Substitutions in a minibinder against a CFA20 domain-containing protein

Target, a CFA20 domain-containing protein: MFKNTFQSGFLSVLYSIGSKPLQIWDKKVRNGHIKRITDNDIQSLVLEICGTNVSTTYITCPADPQKTLGIKLPFLVMIIKNMKKYFSFEVQVLDDKNVRRRFRASNYQSTTRVKPFICTMPMRLDDGWNQIQFNLADFTRRAYGTNYIETLKIAVSNANH

Starting binder: MSRSSLLLLVLIFFFESRRDQRAFLRELDRRIRRAERRGESARPFRFLRRHIAKAIREMARRR

Co-folded model of the target and the binder:
């Protein structure tokens, strides 16, 4: 999606205050909802992803599963708040060996596990709003000894997969 | 069955370009001023501006 565009400064892939925050995202809703609500702590529109432990509600981008993002920018910042139970965040990157590597962070993972195509790691959030920073170039180098090229896909979920 | 709930405000990728990073902060400042002129809450933009500025400073410390 962004491979052939000039990428400078920053690129927002999700902005809950905007008019169409899920424009580039696909939604999967099972026994839950995805909706924009007002968070009273910051008096802002935010996107709620709500589901159950037997069903998963999640969002993925690009919306077309046959496409990729092509984001060269290596620093990903998320501002998120976990209200209840479980969450999972996943990013798929391309490295300089032309291998697609998935990095999954969740609050239900107890240890970091590195496998050829997926690295899973624990991430706990403090109460309230959290700023989470991923240096994807650093993750790729540390986990696989390879260089980050670009981000291909992103997924956010409220349950264990 | 227990329910899970996650709130998302923003997901943003950054370059190392300080010029473009500063441009984003200026856009947030414009939105803050616009909200204040219209008698609307600027709190969501001030919150976002604070966190993005922190992220930019932290990226500048790393090589």
């Amino acid at each position: 999606m962004f491979k052939n565009t000039f990428q400078s400064g920053f690129l927002s892939v999700l902005y809950s205050i905007g008019s169409k925050p899920l424009q580039i995202w696909d939604k999967k809703v099972r026994n839950g909802h995805i909706k924009r609500i007002t968070d009273n702590d910051i008096q802002s529109l935010v996107l709620e992803i709500c589901g159950t432990n037997v069903s998963t509600t999640y969002i993925t981008c690009p919306a077309d599963p046959q496409k990729t993002l092509g984001i060269k920018l290596p620093f990903l910042v998320m501002i998120i708040k976990n209200m209840k139970k479980y969450f999972s965040f996943e990013v798929q990157v391309l490295d300089d060996k032309n291998v697609r590597r998935r990095f999954r962070a969740s609050n239900y993972q107890s240890t970091t596990r590195v496998k050829p195509f997926i690295c899973t790691m624990p991430m706990r959030l403090d109460d309230g709003w959290n700023q989470i920073q991923f240096n994807l170039a650093d993750f790729t180098r540390r986990a696989y000894g390879t260089n980050y090229i670009e981000t291909l896909k992103i997924a956010v979920s409220n349950a264990n997969h | 069955m227990s329910r899970s709930s996650l709130l998302l405000l923003v997901l943003i990728f950054f370059f190392e370009s300080r010029r473009d990073q500063r441009a984003f902060l200026r856009e947030l400042d414009r939105r803050i001023r616009r909200a204040e002129r219209r008698g609307e809450s600027a709190r969501p933009f001030r919150f976002l501006r604070r966190h993005i500025a922190k992220a930019i400073r932290e990226m500048a410390r790393r090589r």

All structures, and all gains or losses in binding, were computed rather than measured.

(1) The predicted effect of F13L was an increase in binding. In the binder's strand, F13 had occupied a largely hydrophobic site formed by target V13, I71, L73, L76, T151 and I154. L13 instead lay against target F10 and S12 and made a backbone hydrogen bond to V77, contacts previously held by binder I12. The strand had apparently slid by one residue, so the gain may have come from this new register more than from leucine itself. The mutant became the parent sequence, the design on which further substitutions were made and against which they were judged.

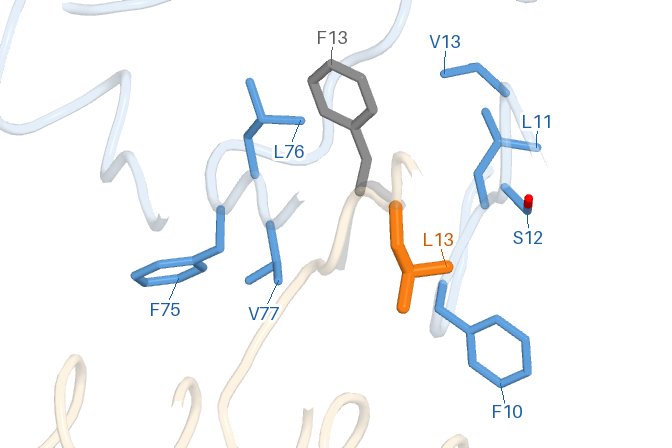
F13L, with the old side chain in gray, the new one in orange and target residues, including F10, S12, V13 and V77, in blue. Throughout, dashed lines are the polar contacts of just the one model drawn; the text follows the consensus of the predictions, so the two can differ.

(2) Benchmarked against the parent sequence, the F15Y mutant ranked lower for predicted binding. Binder F15 had contacted target F10 and V77 and paired with the backbone of F75, whereas Y15 moved beside target G9 and L73. Hydrogen bonds of the starting pose reappeared at the binder's N-terminus, suggesting that the added hydroxyl suited the apolar site poorly and the strand slipped back. F15 was retained.

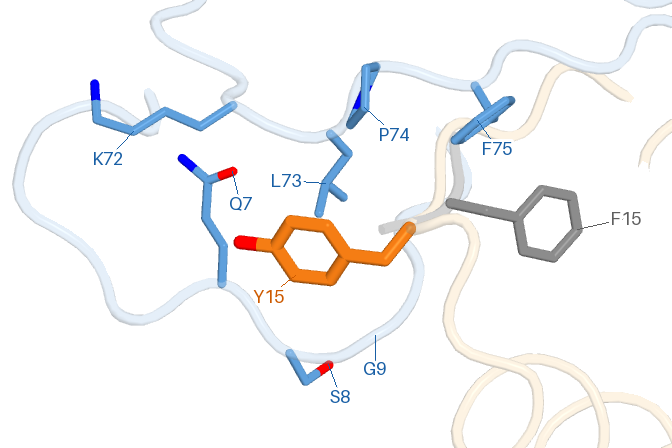
F15Y, shown with target G9, L73, P74 and F75.

(3) E16D/L48F weakened modelled binding. The shorter D16, in the loop after the strand, kept the backbone pairing with target G9 but lost the side-chain hydrogen bond to it, and touched P74 in place of L73. In the binder's second helix, F48 added target I17 to an existing contact with Y15. The lost reach at position 16 may have mattered, but the two effects were not separated. Neither substitution was kept.

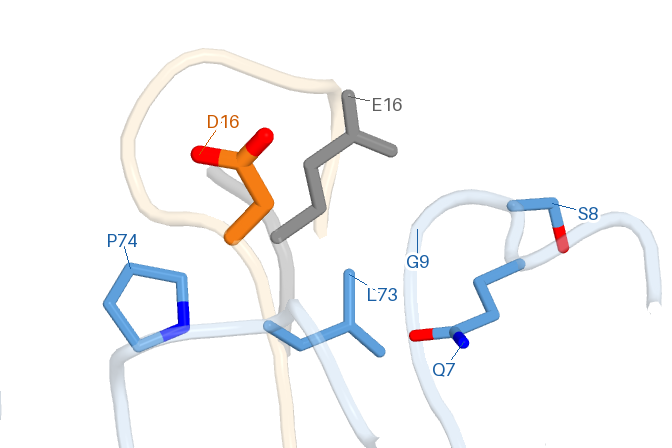
E16D, shown with target G9, L73 and P74.

(4) Relative to the parent sequence, E16Y made the predicted interaction neither appreciably stronger nor weaker. Y16 gave up the side-chain hydrogen bond to target G9 while preserving the backbone pairing and the contact with L73. The glutamate's hydrogen bond therefore seemed dispensable when the replacement still reached L73. The parent sequence stayed as it was.

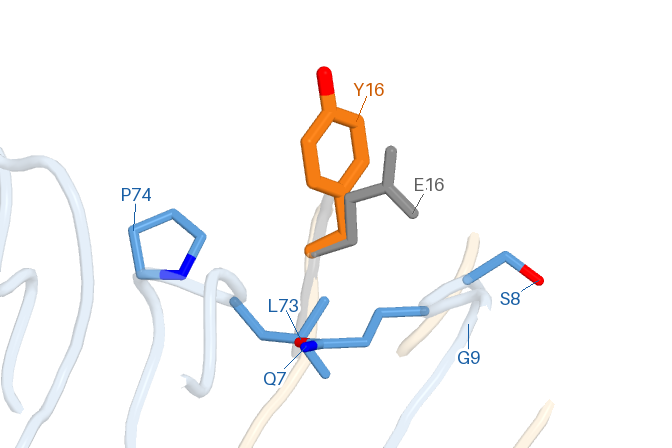
E16Y, shown with target Q7, S8, G9 and L73.

(5) The L13A/E58R mutant was expected to bind less strongly. A13 still paired with the backbone of target V77 but no longer covered F10 and S12. In the second helix, R58 exchanged a hydrogen bond to target Q133 for one to the backbone of Q131. Reduced apolar burial at position 13 was a plausible cost, although the charge reversal could also have contributed. The mutant was discarded.

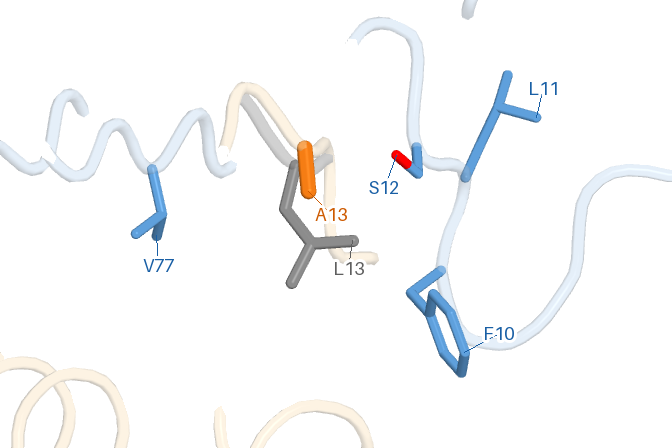
L13A, shown with target F10, L11, S12 and V77.

(6) Carrying F24L, the binder was essentially unchanged in computed binding. Both side chains rested against target F10 from the binder's first helix, which suggested that an aliphatic group served about as well as an aromatic ring there. F24 remained in the parent sequence.

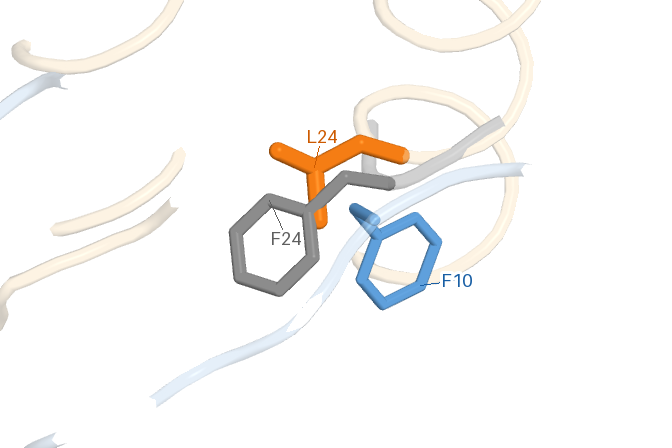
F24L, shown with target F10.

(7) The predicted effect of M59L was a large decrease in binding. Near the end of the second helix, L59 touched target F75 and Q133 just as methionine had, yet the pose shifted and the binder's N-terminal contacts rearranged. The branched side chain may have fitted less well, but the local contacts did not explain so large a loss. The substitution was dropped.

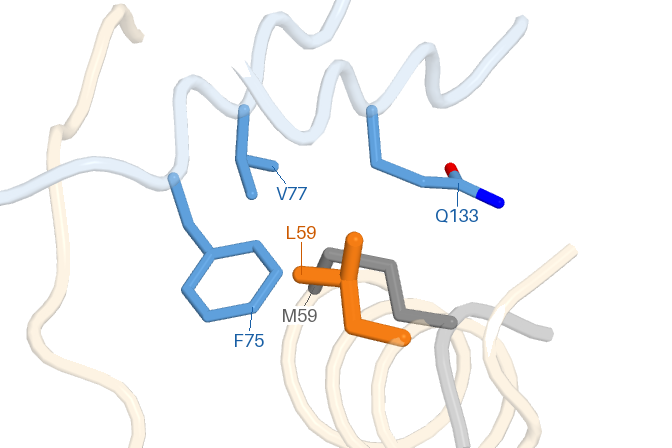
M59L, shown with target F75, V77 and Q133.

(8) Compared with the parent sequence, L9F/P44R ranked higher for predicted binding. In the strand, F9 kept its contacts with target L14 and I80 and extended to I49, I59, M78 and V156, consistent with better filling of a hydrophobic pocket. In the second helix, R44 stayed against target S44 and gained hydrogen bonds to Y15 and the backbone of I42. Either could have produced the gain, and both were carried forward.

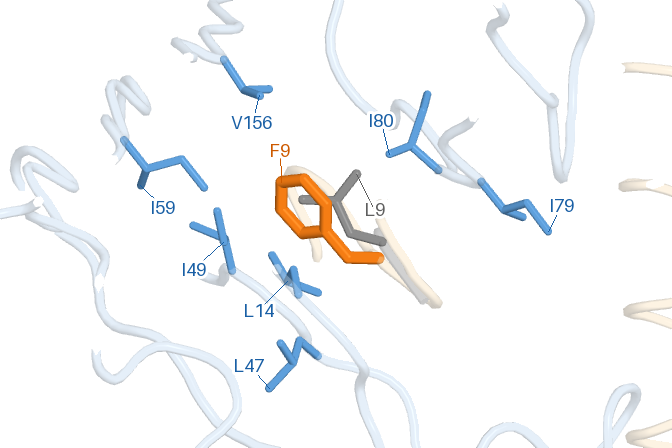
L9F, shown with target L14, I49, I59, I80 and V156.

(9) L7P/V10N/M59F/R62S strengthened modelled binding. P7, just before the strand, lost a backbone hydrogen bond to target I49, while neighboring binder L6 gained contacts with target T57, V156 and S157. N10 preserved the strand pairing and added a side-chain hydrogen bond to target S16. In the second helix, F59 spread beyond target F75, Q133 and F134 to V77 and N135, and the backbone of S62 bonded to target R142, whereas R62 had only grazed F139. No single substitution could be credited, and all four entered the parent sequence.

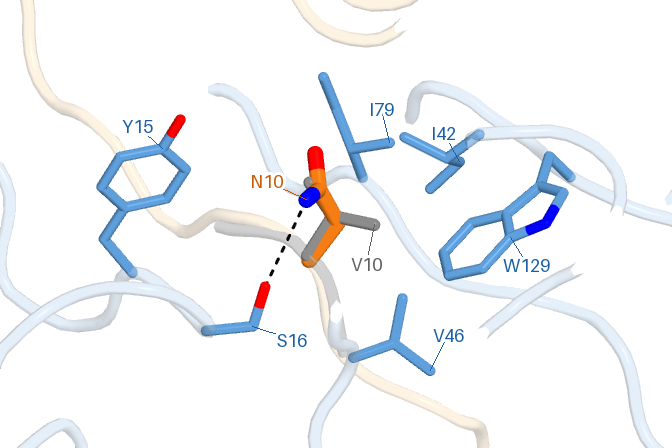
V10N, shown with target Y15, S16, I79 and W129.

(10) Relative to the parent sequence, I12W/R43Y made the predicted interaction much weaker. Binder I12 had sat among target V13, L14, W25 and M78. W12 reached further, to I80, F89 and V156, but the flanking binder residues L11 and L13 lost contacts, as though the bulky indole strained the strand. In the second helix, Y43 also lacked the arginine's hydrogen bond to the backbone of target D41. Neither substitution was adopted.

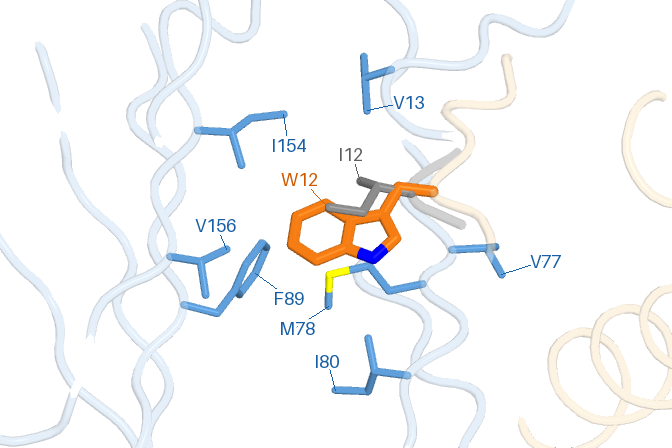
I12W, shown with target V13, M78, I80, F89 and V156.

(11) The N10A/L13A mutant was expected to bind far less strongly. Both strand positions kept their backbone pairing, but A10 lost the additional hydrogen bonds to target S16, and A13 no longer touched target L11. Pairing alone thus appeared insufficient, with one or both side chains contributing substantially. The parent sequence was retained.

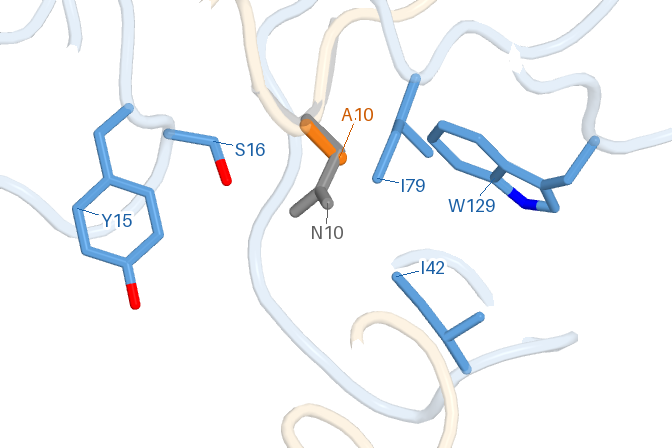
N10A, shown with target S16, I79 and W129.

(12) Carrying N10V/F15I, the binder was severely impaired in computed binding. V10 gained a contact with target V46 but could not form the side-chain hydrogen bond to S16. I15 remained paired with the backbone of target F75 yet lost the packing that the phenyl ring had made on F10 and V77. Hydrophobicity without the right reach or polar group seemed a poor substitute, although the two losses could not be apportioned. The mutant was discarded.

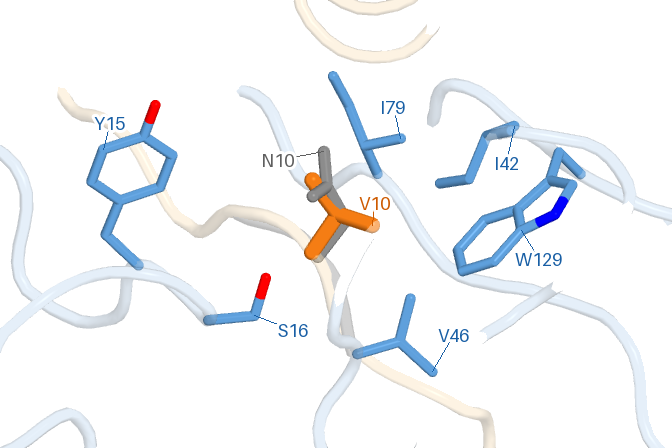
N10V, shown with target S16, V46, I79 and W129.

(13) The predicted effect of I12Y was a large decrease in binding. Y12 left the site formed by target V13, L14, W25 and M78, lying instead against F10 and S12 and pairing with V77, as position 12 had in the starting design. The site probably accommodated a large, polar-tipped ring poorly, favoring the earlier register. I12 was kept.

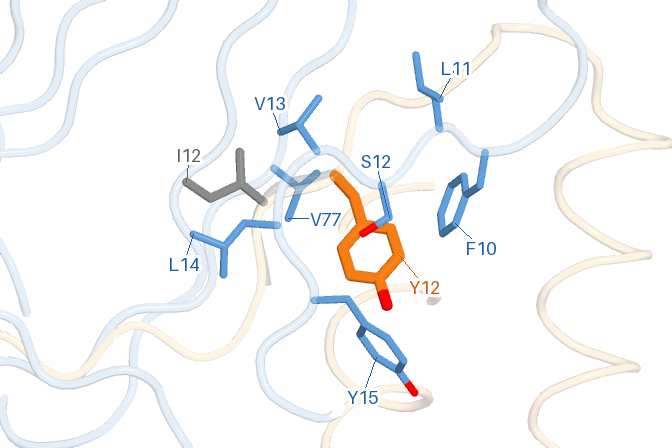
I12Y, shown with target F10, S12, V13, L14 and V77.

(14) Benchmarked against the parent sequence, F9R/L13A/E16L/F59L ranked far lower for predicted binding. R9 lay outside the hydrophobic pocket and formed salt bridges with target D39 and E48, close to the like-charged K81. A13 and L16 took over the backbone partners of binder I12 and F15, indicating another change of register, and L59 touched only target F75. The cost of burying a charge may have displaced the strand, and the new salt bridges evidently did not offset the combined losses. None of the four was carried forward.

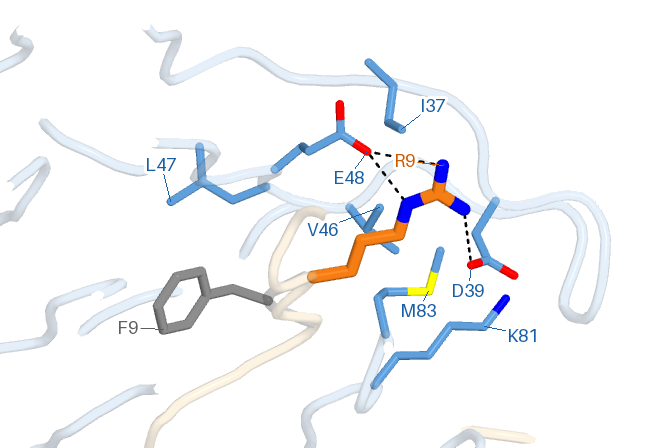
F9R, shown with target D39, V46, E48 and K81.

(15) L8Y/E16R/H51L/F59Q greatly weakened modelled binding. Y8 preserved the leucine's contacts at the start of the strand and added a hydrogen bond to target E48. R16 lost target L73 and the side-chain bond to G9. In the second helix, L51 lost target W129 and the hydrogen bond to Q131, while Q59 bonded to target Q133 but gave up V77, F134 and N135. The new polar contacts apparently failed to compensate for the lost packing, and the mutant was set aside.

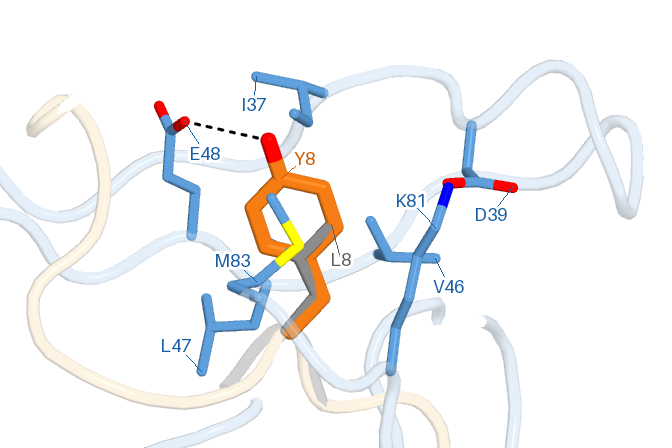
L8Y, shown with target I37, V46, E48, K81 and M83.

(16) Relative to the parent sequence, P7L/F9L made the predicted interaction weaker. Both substitutions restored starting residues. L7 regained its backbone hydrogen bond to target I49, but binder L6 lost contact with target I49, T57 and V156. L9 touched target L14, L47 and M78 without reaching I49, I59, I80 or V156. This was consistent with a benefit from the ring at position 9, the proline-shaped loop, or both. P7 and F9 stayed.

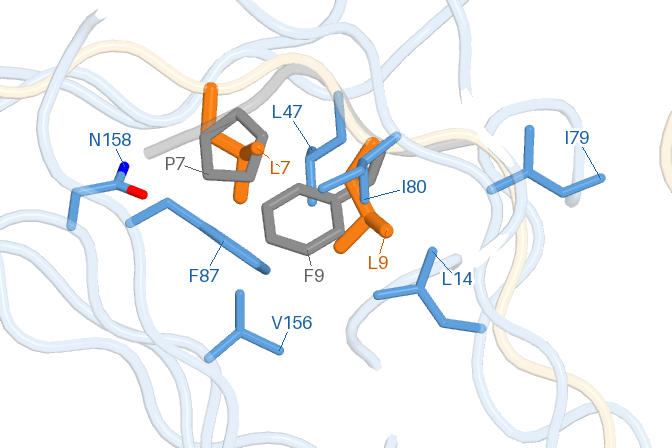
P7L/F9L, shown with target L14, L47, I80, F87 and V156.

(17) The F15N/F59W mutant was expected to bind less strongly. The pose shifted, and N15 left target F10 and V77 to pair with G9, as position 15 had in the starting register. W59 kept target F75 and V77 and hydrogen-bonded to Q133, but lost F134 and N135. As with F15Y, a more polar residue may have failed to anchor this end of the strand, although the tryptophan's share was unresolved. The mutant was not adopted.

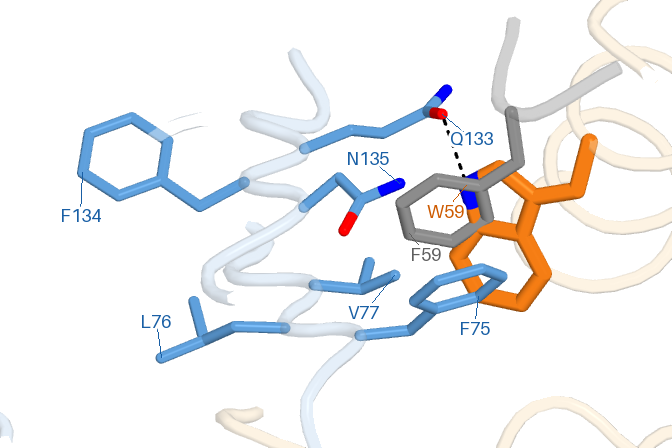
F59W, shown with target F75, V77, Q133, F134 and N135.

The best design overall was mutant 9, which carried L7P/L9F/V10N/F13L/P44R/M59F/R62S and ranked far above the starting binder for predicted binding. Its interface was modelled with confidence.

Final binder: MSRSSLPLFNLILFFESRRDQRAFLRELDRRIRRAERRGESARRFRFLRRHIAKAIREFARSR

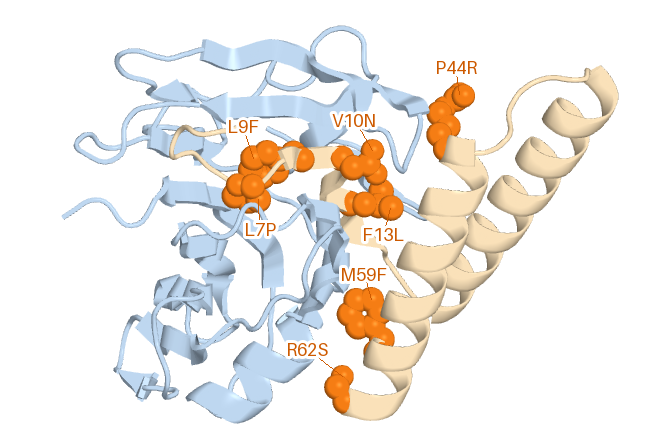
The final complex, with the target in pale blue, the binder in pale orange and the side chains that differ from the start as orange spheres.

The predictions favored a binder whose strand, residues 8 to 15, paired with target backbone along both edges and placed well-fitted hydrophobic side chains in register. Binder F9 filled the pocket lined by target L14, I49, I59, I80 and V156. The compact I12 lay against target W25 and M78, F14 occupied the site first held by binder F13, and L13 and F15 covered target F10. Position 10 appeared to suit a small polar side chain able to bond to target S16. Support for F9, N10 and the preceding P7 came only from combined substitutions.

In the second helix, the favored design placed F47 and H51 against target I79 and W129, arginines at positions 43 and 44 near target residues 41 to 44, and a phenyl ring at position 59 across target F75, V77 and Q133 to N135. Elsewhere, binder position 16 tolerated tyrosine and position 24 tolerated leucine.

The predictions disfavored mutants with large aromatics at binder position 12, a charge at 9, alanine at 13, tyrosine, isoleucine or asparagine at 15, or leucine, glutamine or tryptophan at 59, although only I12Y, F15Y and M59L were tested alone. Added hydrogen bonds or salt bridges did not rescue predicted binding in mutants that lost the favored register or its hydrophobic packing.